# Fitting a nanobody to an SRPBCC family protein

The starting design is a nanobody (VHH) of 125 residues, modelled against a largely hydrophobic surface of an SRPBCC family protein from Chloroflexota.

Target sequence: MARIESSIIVSKSIEDVFAFLSKRESHLRFIPRMVSLTQTSQGDFAQVGGTSEGMLNYFGIKIPVGYEITENELNQKLSMNGKMPYVNFKDGYVLNKKDNGTEITFWLDLSPFGYTKIFSPLAGLIGKVHAWETLRNLKREIASLRSQ

Starting design: EVQLVESGGGLVQPGGSLRLSCAASGVTSSAIFTGWFRQAPGKGREFVATHLAVDNEERTNYADSVKGRFTISRDNAGNSVYLQMNSLRAEDTAVYYCLFLFLNEDSDNPLSGYWGQGTQVTVSS

In silico complex, binder last:
Amino acid sequence: MARIESSIIVSKSIEDVFAFLSKRESHLRFIPRMVSLTQTSQGDFAQVGGTSEGMLNYFGIKIPVGYEITENELNQKLSMNGKMPYVNFKDGYVLNKKDNGTEITFWLDLSPFGYTKIFSPLAGLIGKVHAWETLRNLKREIASLRSQ
Amino acid sequence: EVQLVESGGGLVQPGGSLRLSCAASGVTSSAIFTGWFRQAPGKGREFVATHLAVDNEERTNYADSVKGRFTISRDNAGNSVYLQMNSLRAEDTAVYYCLFLFLNEDSDNPLSGYWGQGTQVTVSS
């Protein structure tokens, strides 16, 4: 159980960044290898208790994932629980205002569920790659917001 | 250019044995994950056996349907993976594919994966 944590700085206001992070469509665009994401709860996607179901594709291997929003503090943080076969996880985003932009911290906490003999160092390595790719994609997507 | 070539498939009677091989060429590092998957006609590709070699830790995993009958192994030096298949049954008939994953920490795509072209295994009396 190792927390992965990494940060970037983007040249957008904290309000614009948080609004982007609060949309289902945004997550489909920046979460690495996500091929579908469907909200399963009523109401806003990012409300606490909101749930969604997605599908990841790692080299042709389809991995279902479920999400539940656990924290939403306007312009400060958005957190969720996630479930995949054999691995549960928590992740989230913490925003801090900086001189000419916003610092986005992504954190990921992998919790192998119980125990299982299938927990593997591969999950830890994939988690680190996922965090890096998430921030890279997020930086790219946020940088392009004005051109839409 | 990374290429994977499976070999060792063929026609075998129930109860027989086959040994599949998958060799990677064009590699600059050792694979962190190798695995065998299979696809029967009309079905999706399914997990058979995997080998993980990360941080001096090695693990193998098997699908329940093949435990005790199949053994995965790999060549430490050559990026080859093998599947010894014993006590073969008709339901083992499928195209078998190998998958290699590589970690390239200095790349825009730090995790890359490659499939072989497949080798047919047919178990028939």

Numbering runs sequentially along each chain, without an antibody scheme. The binder's Phe33 in CDR1, with Leu52, Val54 and Arg59 in CDR2, covers the target's helical surface around Pro121 and Leu122. In CDR3, Leu103 meets target Leu125, Pro110 meets target Val129 and Trp132, and Leu101 and Leu111 lie against the target's loop residue Phe59. From the framework, Phe37 touches target Ile61, and Trp115 hydrogen-bonds to the backbone of target Phe59.

All structures and binding outcomes here come from computation, and none has been measured. Each design is made from and compared with the template, meaning the best design so far.

## 1. E57S and G113R

Problem: What happens when CDR2 loses a negative charge through E57S and CDR3 gains a positive one through G113R?

Solution: Predicted binding is greatly reduced, and the template stays. Binder Glu57 has no steady target contact, and Gly113 only grazes target Phe59, yet the mutant cannot be placed on the target with confidence. A bulky charge beside an aromatic ring is a plausible cause, though this pair cannot separate the mutations.

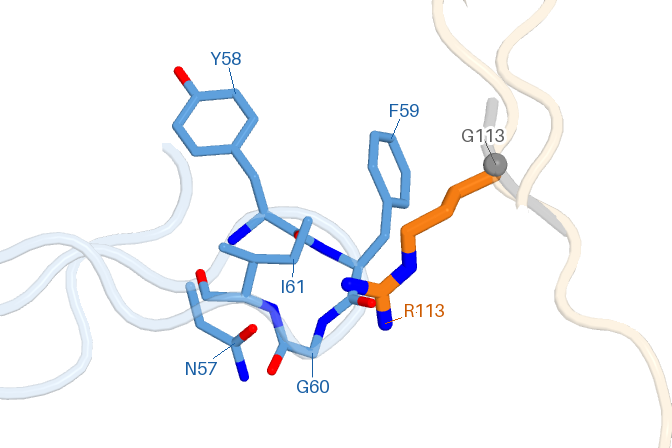
G113R is laid onto the template's pose near target Tyr58, Phe59 and Ile61, with the old residue gray, the new side chain orange and target residues blue. Only one of the repeated predictions is pictured each time, with dashes for its possible hydrogen bonds; the text follows the consensus of the predictions, so the two can differ.

## 2. G113R

Problem: How does G113R fare alone, with binder Glu57 in place?

Solution: It is predicted to be strongly deleterious and is dropped. The light touch on target Phe59 again gives way to an uncertain pose, so arginine alone is enough for a large loss. Position 113 may have little room for a side chain, or may need glycine's backbone flexibility.

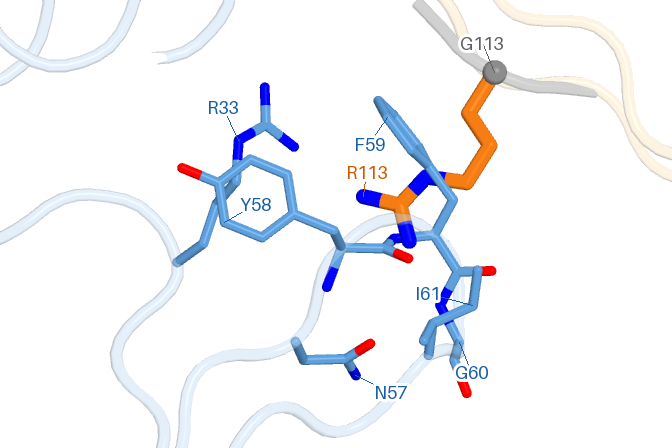
G113R is overlaid on the template's pose beside target Arg33, Tyr58, Phe59 and Ile61.

## 3. D108N

Problem: Does it matter if D108N removes a CDR3 charge near target Arg136?

Solution: Predicted binding is essentially unchanged, and the template stays. Aspartate and asparagine both hydrogen-bond to target Arg136 through the binder's backbone, which probably explains why the charge counts for little.

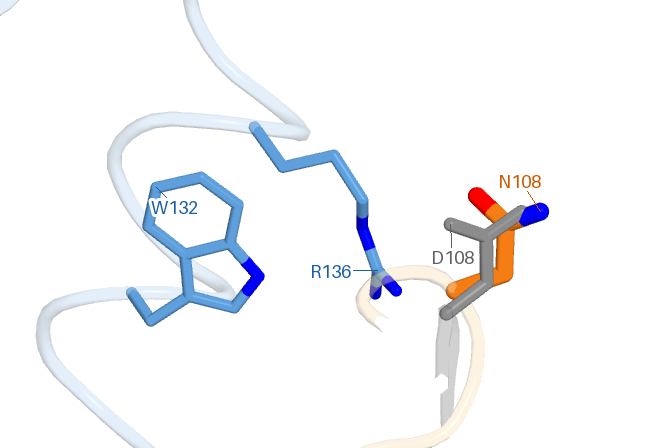
D108N is shown with target Trp132 and Arg136.

## 4. L111R

Problem: What follows when L111R exchanges a CDR3 leucine for arginine?

Solution: The design is expected to be a much weaker binder and is set aside. Binder Leu111 nestles against target Tyr58, Phe59 and Val129, bridging loop and helix, whereas the mutant has no reliable pose. Burying a charge among these side chains is likely to be costly.

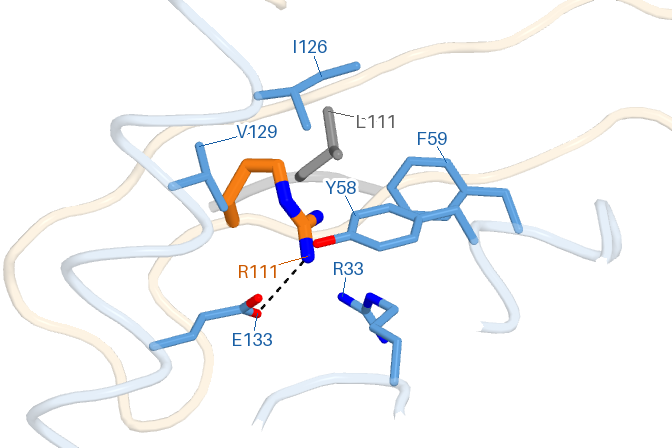
L111R is shown among target Arg33, Tyr58, Phe59, Ile126 and Val129.

## 5. R59F and S112T

Problem: What comes of an aromatic ring in CDR2, R59F, together with an extra methyl group in CDR3, S112T?

Solution: The pair is predicted to be neutral and is not carried forward. Binder Arg59 rests on target Pro121 and hydrogen-bonds to the backbone of target Lys117. Phenylalanine keeps the former contact but loses the bond, while framework Phe47 gains contact with target Phe119, perhaps in compensation. Binder Thr112, like serine, only brushes target Phe59.

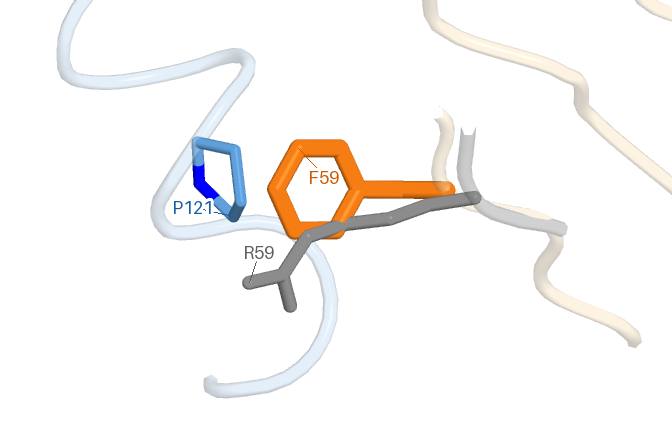
R59F is shown beside target Pro121, with the old binder laid onto the new pose.

## 6. P110F and S112V

Problem: How does a more hydrophobic CDR3, carrying P110F and S112V, compare?

Solution: Predicted binding is about the same, so the template stands. Binder Phe110 keeps proline's contacts with target Val129 and Trp132, and it reaches target Glu133 through both packing and a backbone hydrogen bond. Binder Val112 still only skims target Phe59, and framework Asn61 now meets target Phe119. Added contacts need not raise predicted affinity.

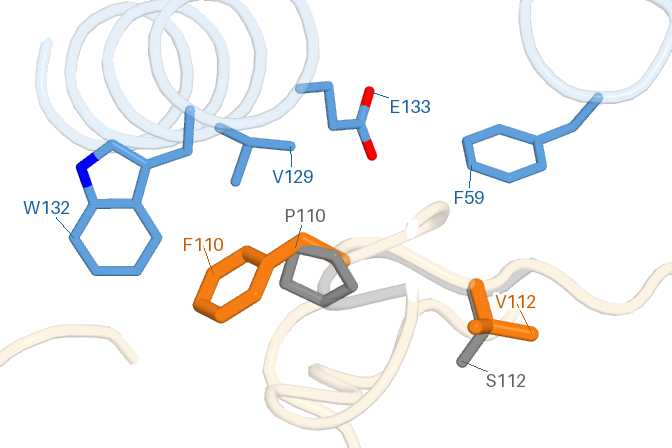
P110F and S112V are shown with target Phe59, Val129, Trp132 and Glu133.

## 7. S107I and L111Q

Problem: What if CDR3 gains a hydrophobic side chain through S107I and trades another for an amide through L111Q?

Solution: These mutations are expected to reduce affinity sharply, and neither is kept. In the template, Ser107 hardly reaches target Trp132, while Leu111 sits against target Tyr58, Phe59 and Val129. The mutant has no dependable pose. Together with L111R, this suggests that position 111 needs a nonpolar side chain, although S107I may contribute.

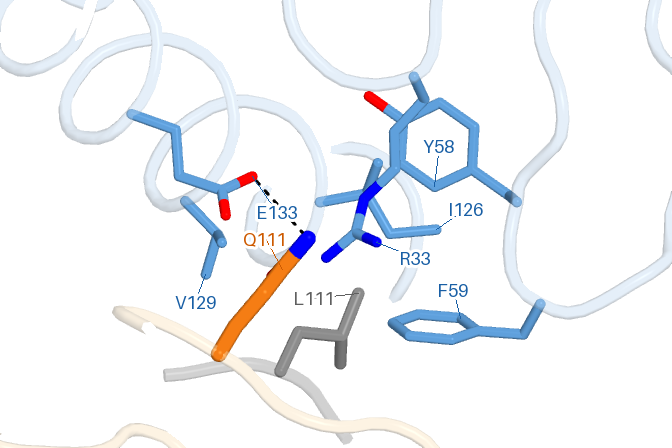
L111Q is shown among target Tyr58, Phe59, Ile126 and Val129.

## 8. L52F

Problem: What is the effect of L52F, which enlarges a hydrophobic side chain in CDR2?

Solution: Predicted binding is improved, and this design becomes the template. Binder Leu52 contacts target Pro121 and Leu122. Phe52 instead lies against target Phe119 and Pro121, while binder Val54 picks up target Leu122. The broader ring probably covers this nonpolar patch more fully.

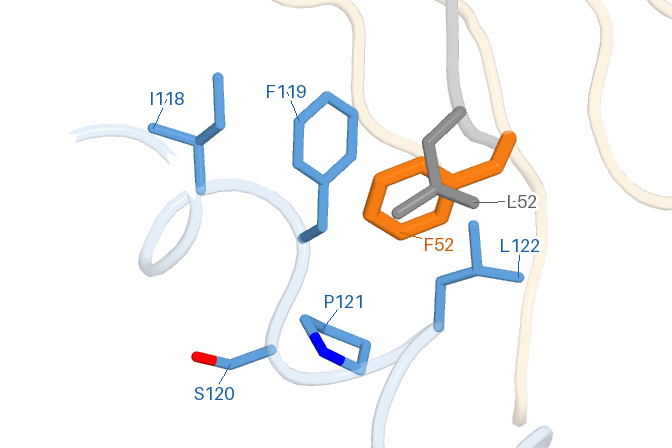
L52F is shown against target Phe119, Pro121 and Leu122.

## 9. R59S and D108S

Problem: What happens when serine replaces a charged residue in both CDR2 and CDR3, through R59S and D108S?

Solution: A weaker binder is expected, and the template stays. Binder Arg59 leans on target Pro121, whereas Ser59 merely grazes target Ile118. Binder Ser108 retains the backbone bond to target Arg136. Elsewhere, binder Asn61 loses target Ile118 and Leu111 loses a backbone bond to target Arg33, although binder Phe37 and Ser107 gain target Ile61 and Trp132, respectively. Shortening residue 59 seems the likelier cause, but it is not tested alone.

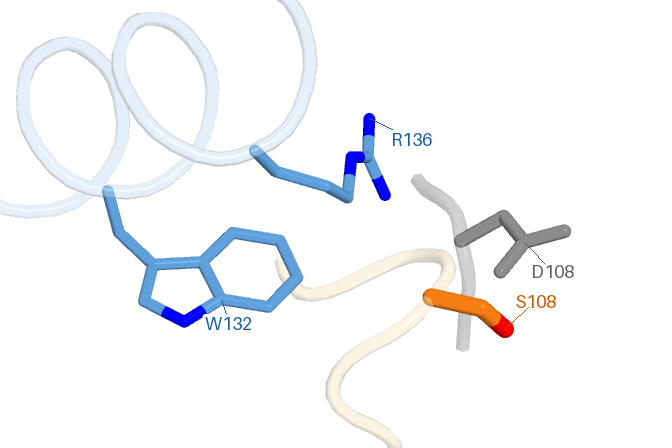
D108S is shown near target Trp132 and Arg136.

## 10. L103Y and S112G

Problem: How does CDR3 respond to gaining a ring through L103Y and losing a side chain through S112G?

Solution: The pair is expected to enhance affinity, and both mutations enter the template. Binder Leu103 touches target Leu125, and tyrosine extends that contact to target Val129. Binder position 112 stays marginal to target Phe59. The gain comes even though binder Pro110 loses contact with target Glu133 and Leu111 loses its bond to target Arg33. Wider coverage of the helix may explain it, though glycine could also matter.

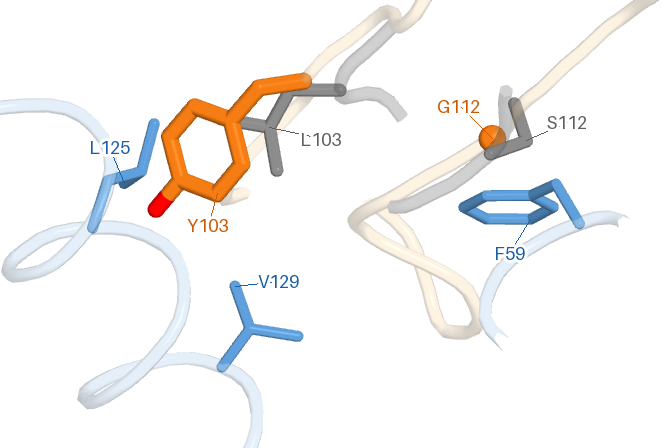
L103Y and S112G are shown with target Phe59, Leu125 and Val129.

## 11. P110T

Problem: What does P110T do by replacing the CDR3 proline with threonine?

Solution: It is predicted to be deleterious, so proline stays. Binder Pro110 rests against target Val129 and Trp132, but threonine makes no lasting contact, and binder Asp108 loses its bond to target Arg136. New contacts from binder Arg59 to target Pro121 and from Leu111 to target Val129 do not make up the difference. Since phenylalanine is tolerated in design 6, nonpolar surface may matter more here than proline's rigidity.

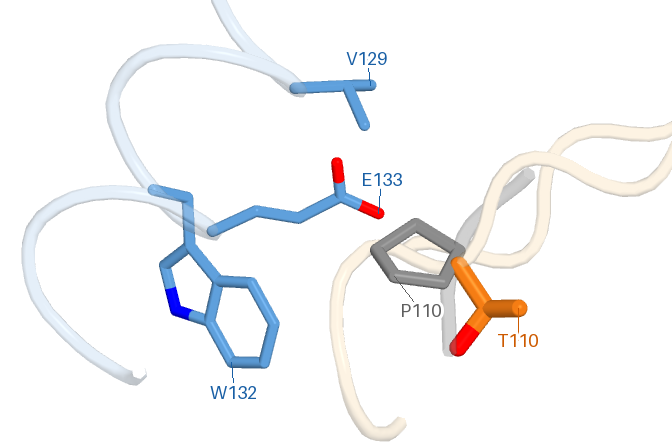
P110T is shown beside target Val129, Trp132 and Glu133.

## 12. V54I

Problem: Does lengthening a CDR2 side chain by one carbon, V54I, make a difference?

Solution: Expected affinity holds about level, and the mutation is not adopted. Binder Val54 touches target Pro121, Leu122 and Leu125. Isoleucine keeps all but Leu125, and binder Phe52 loses target Leu122. The extra bulk appears to bring no better fit.

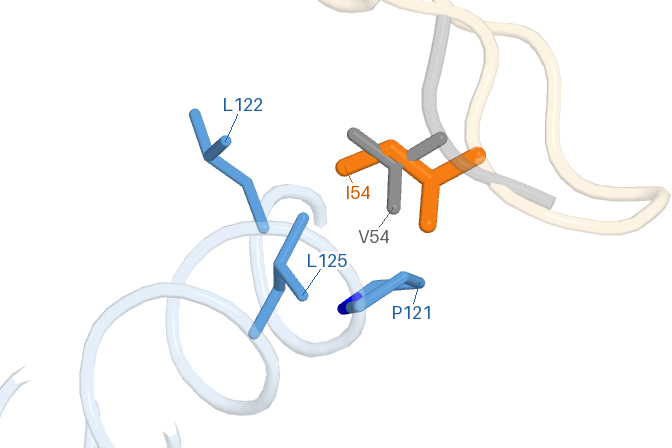
V54I is shown with target Pro121, Leu122 and Leu125.

## 13. F52Y and N109A

Problem: What results from adding a hydroxyl in CDR2, F52Y, while trimming a CDR3 side chain, N109A?

Solution: The combination is predicted to be neutral, leaving the template as it is. Here binder Phe52 contacts target Pro121 and Leu122, whereas tyrosine contacts target Phe119 and Leu122 and hydrogen-bonds to the backbone of target Ile118. Binder residue 109 stays peripheral, skimming target Arg136 and now Glu133, and binder Leu111 gains target Val129. Either ring seems acceptable at position 52.

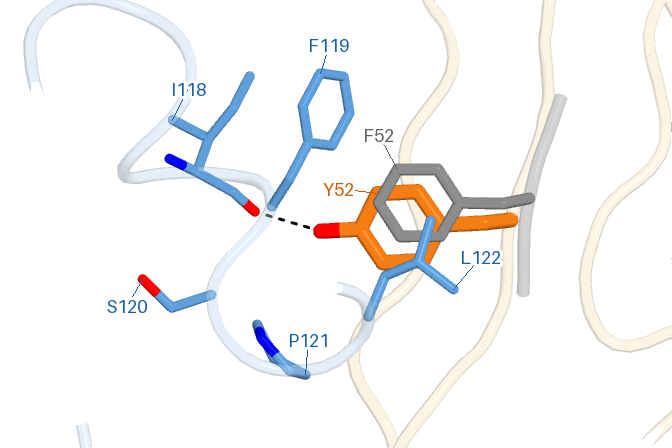
F52Y is shown against target Ile118, Phe119, Pro121 and Leu122.

## 14. L101G and D108E

Problem: In CDR3, L101G removes one side chain and D108E lengthens another. Where does that leave the design?

Solution: Predicted binding is severely reduced, and both mutations are discarded. Binder Leu101 presses against target Phe59, while glycine has no stable contact. Binder Glu108 preserves the backbone bond to target Arg136, and Leu111 gains target Val129. A gap left by the missing leucine is the more plausible cause, although the mutations are not separated.

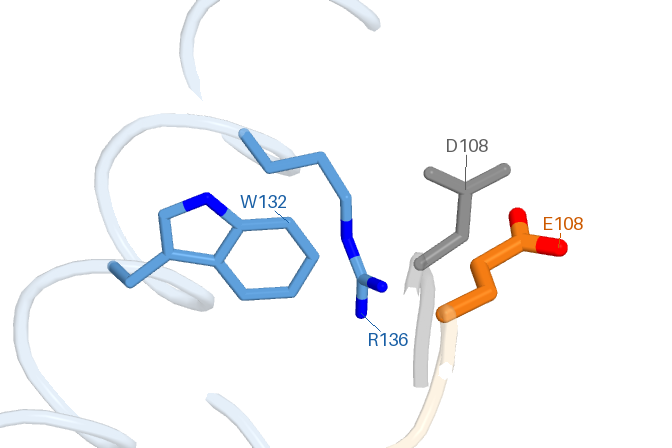
D108E is shown next to target Trp132 and Arg136.

## 15. V54Q and L101I

Problem: What happens when V54Q makes CDR2 more polar and L101I moves a side-chain branch in CDR3?

Solution: This design is expected to be a stronger binder and becomes the template. Binder Gln54 gives up valine's contacts with target Pro121, Leu122 and Leu125. Binder Ile101, however, keeps target Phe59 and adds target Leu122. Binder Arg59 regains target Pro121, while Leu111 recovers its backbone bond to target Arg33 and reaches target Ile126. Closer seating of CDR3 may outweigh the loss in CDR2, but neither mutation can take sole credit.

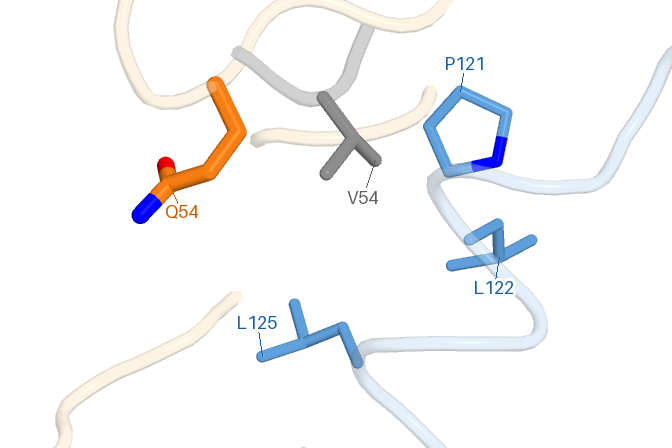
V54Q is shown near target Pro121, Leu122 and Leu125.

## 16. I32V and G112S

Problem: What comes of shortening a CDR1 side chain with I32V while G112S restores the original CDR3 serine?

Solution: The pair is predicted to be beneficial and is carried forward. Binder Ile32 only brushes target Leu122 and Leu125, whereas valine settles against Leu125, and framework Phe47 gains target Ile118. Binder position 112 remains at the fringe of target Phe59. The smaller valine may let the helix sit closer, though its effect is not isolated.

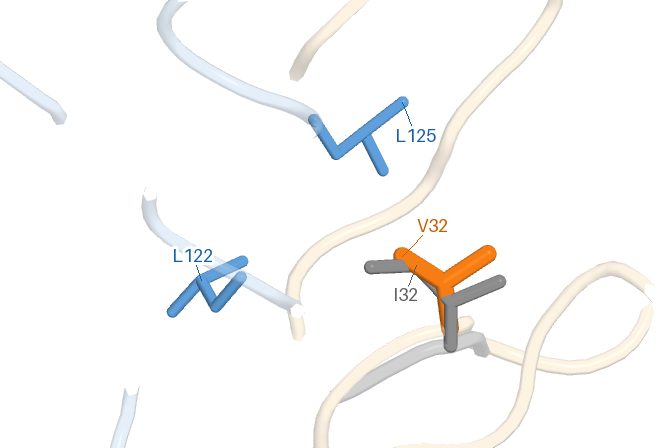
I32V is shown with target Leu122 and Leu125.

## What this target wants from a binder

Design 16 is the best overall, with predicted binding greatly improved over the start. It carries I32V, L52F, V54Q, L101I and L103Y, and its interface is modelled with confidence.

Final design: EVQLVESGGGLVQPGGSLRLSCAASGVTSSAVFTGWFRQAPGKGREFVATHFAQDNEERTNYADSVKGRFTISRDNAGNSVYLQMNSLRAEDTAVYYCLFIFYNEDSDNPLSGYWGQGTQVTVSS

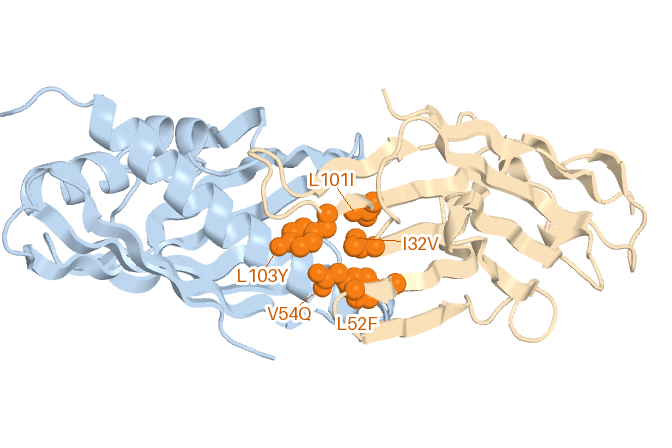
The whole final complex is shown with the target pale blue, the binder pale orange and the side chains that differ from the start as orange spheres.

The predictions favor broad nonpolar coverage of the target's helical surface from Ile118 to Trp132, joined to a hold on its Phe59. In CDR3, binder Ile101 and Leu111 bridge these regions, Tyr103 spans target Leu125 and Val129, and Pro110 meets target Val129 and Trp132. Around target Pro121, the favored binder residues are an aromatic at 52 and a large side chain at 59. Binder Val32, Phe33 and Phe47 extend the nonpolar surface, while framework Asn61 and Trp115 hydrogen-bond to the target's backbone.

Other binder positions appear more permissive. Residue 108 bonds to target Arg136 through its backbone with every side chain tried there, residue 112 stays peripheral, and residue 54 need not touch the target. The predictions argue against arginine at 111 or 113 and threonine at 110. On the less direct evidence of paired mutations, they also disfavor glutamine at 111, glycine at 101 and serine at 59.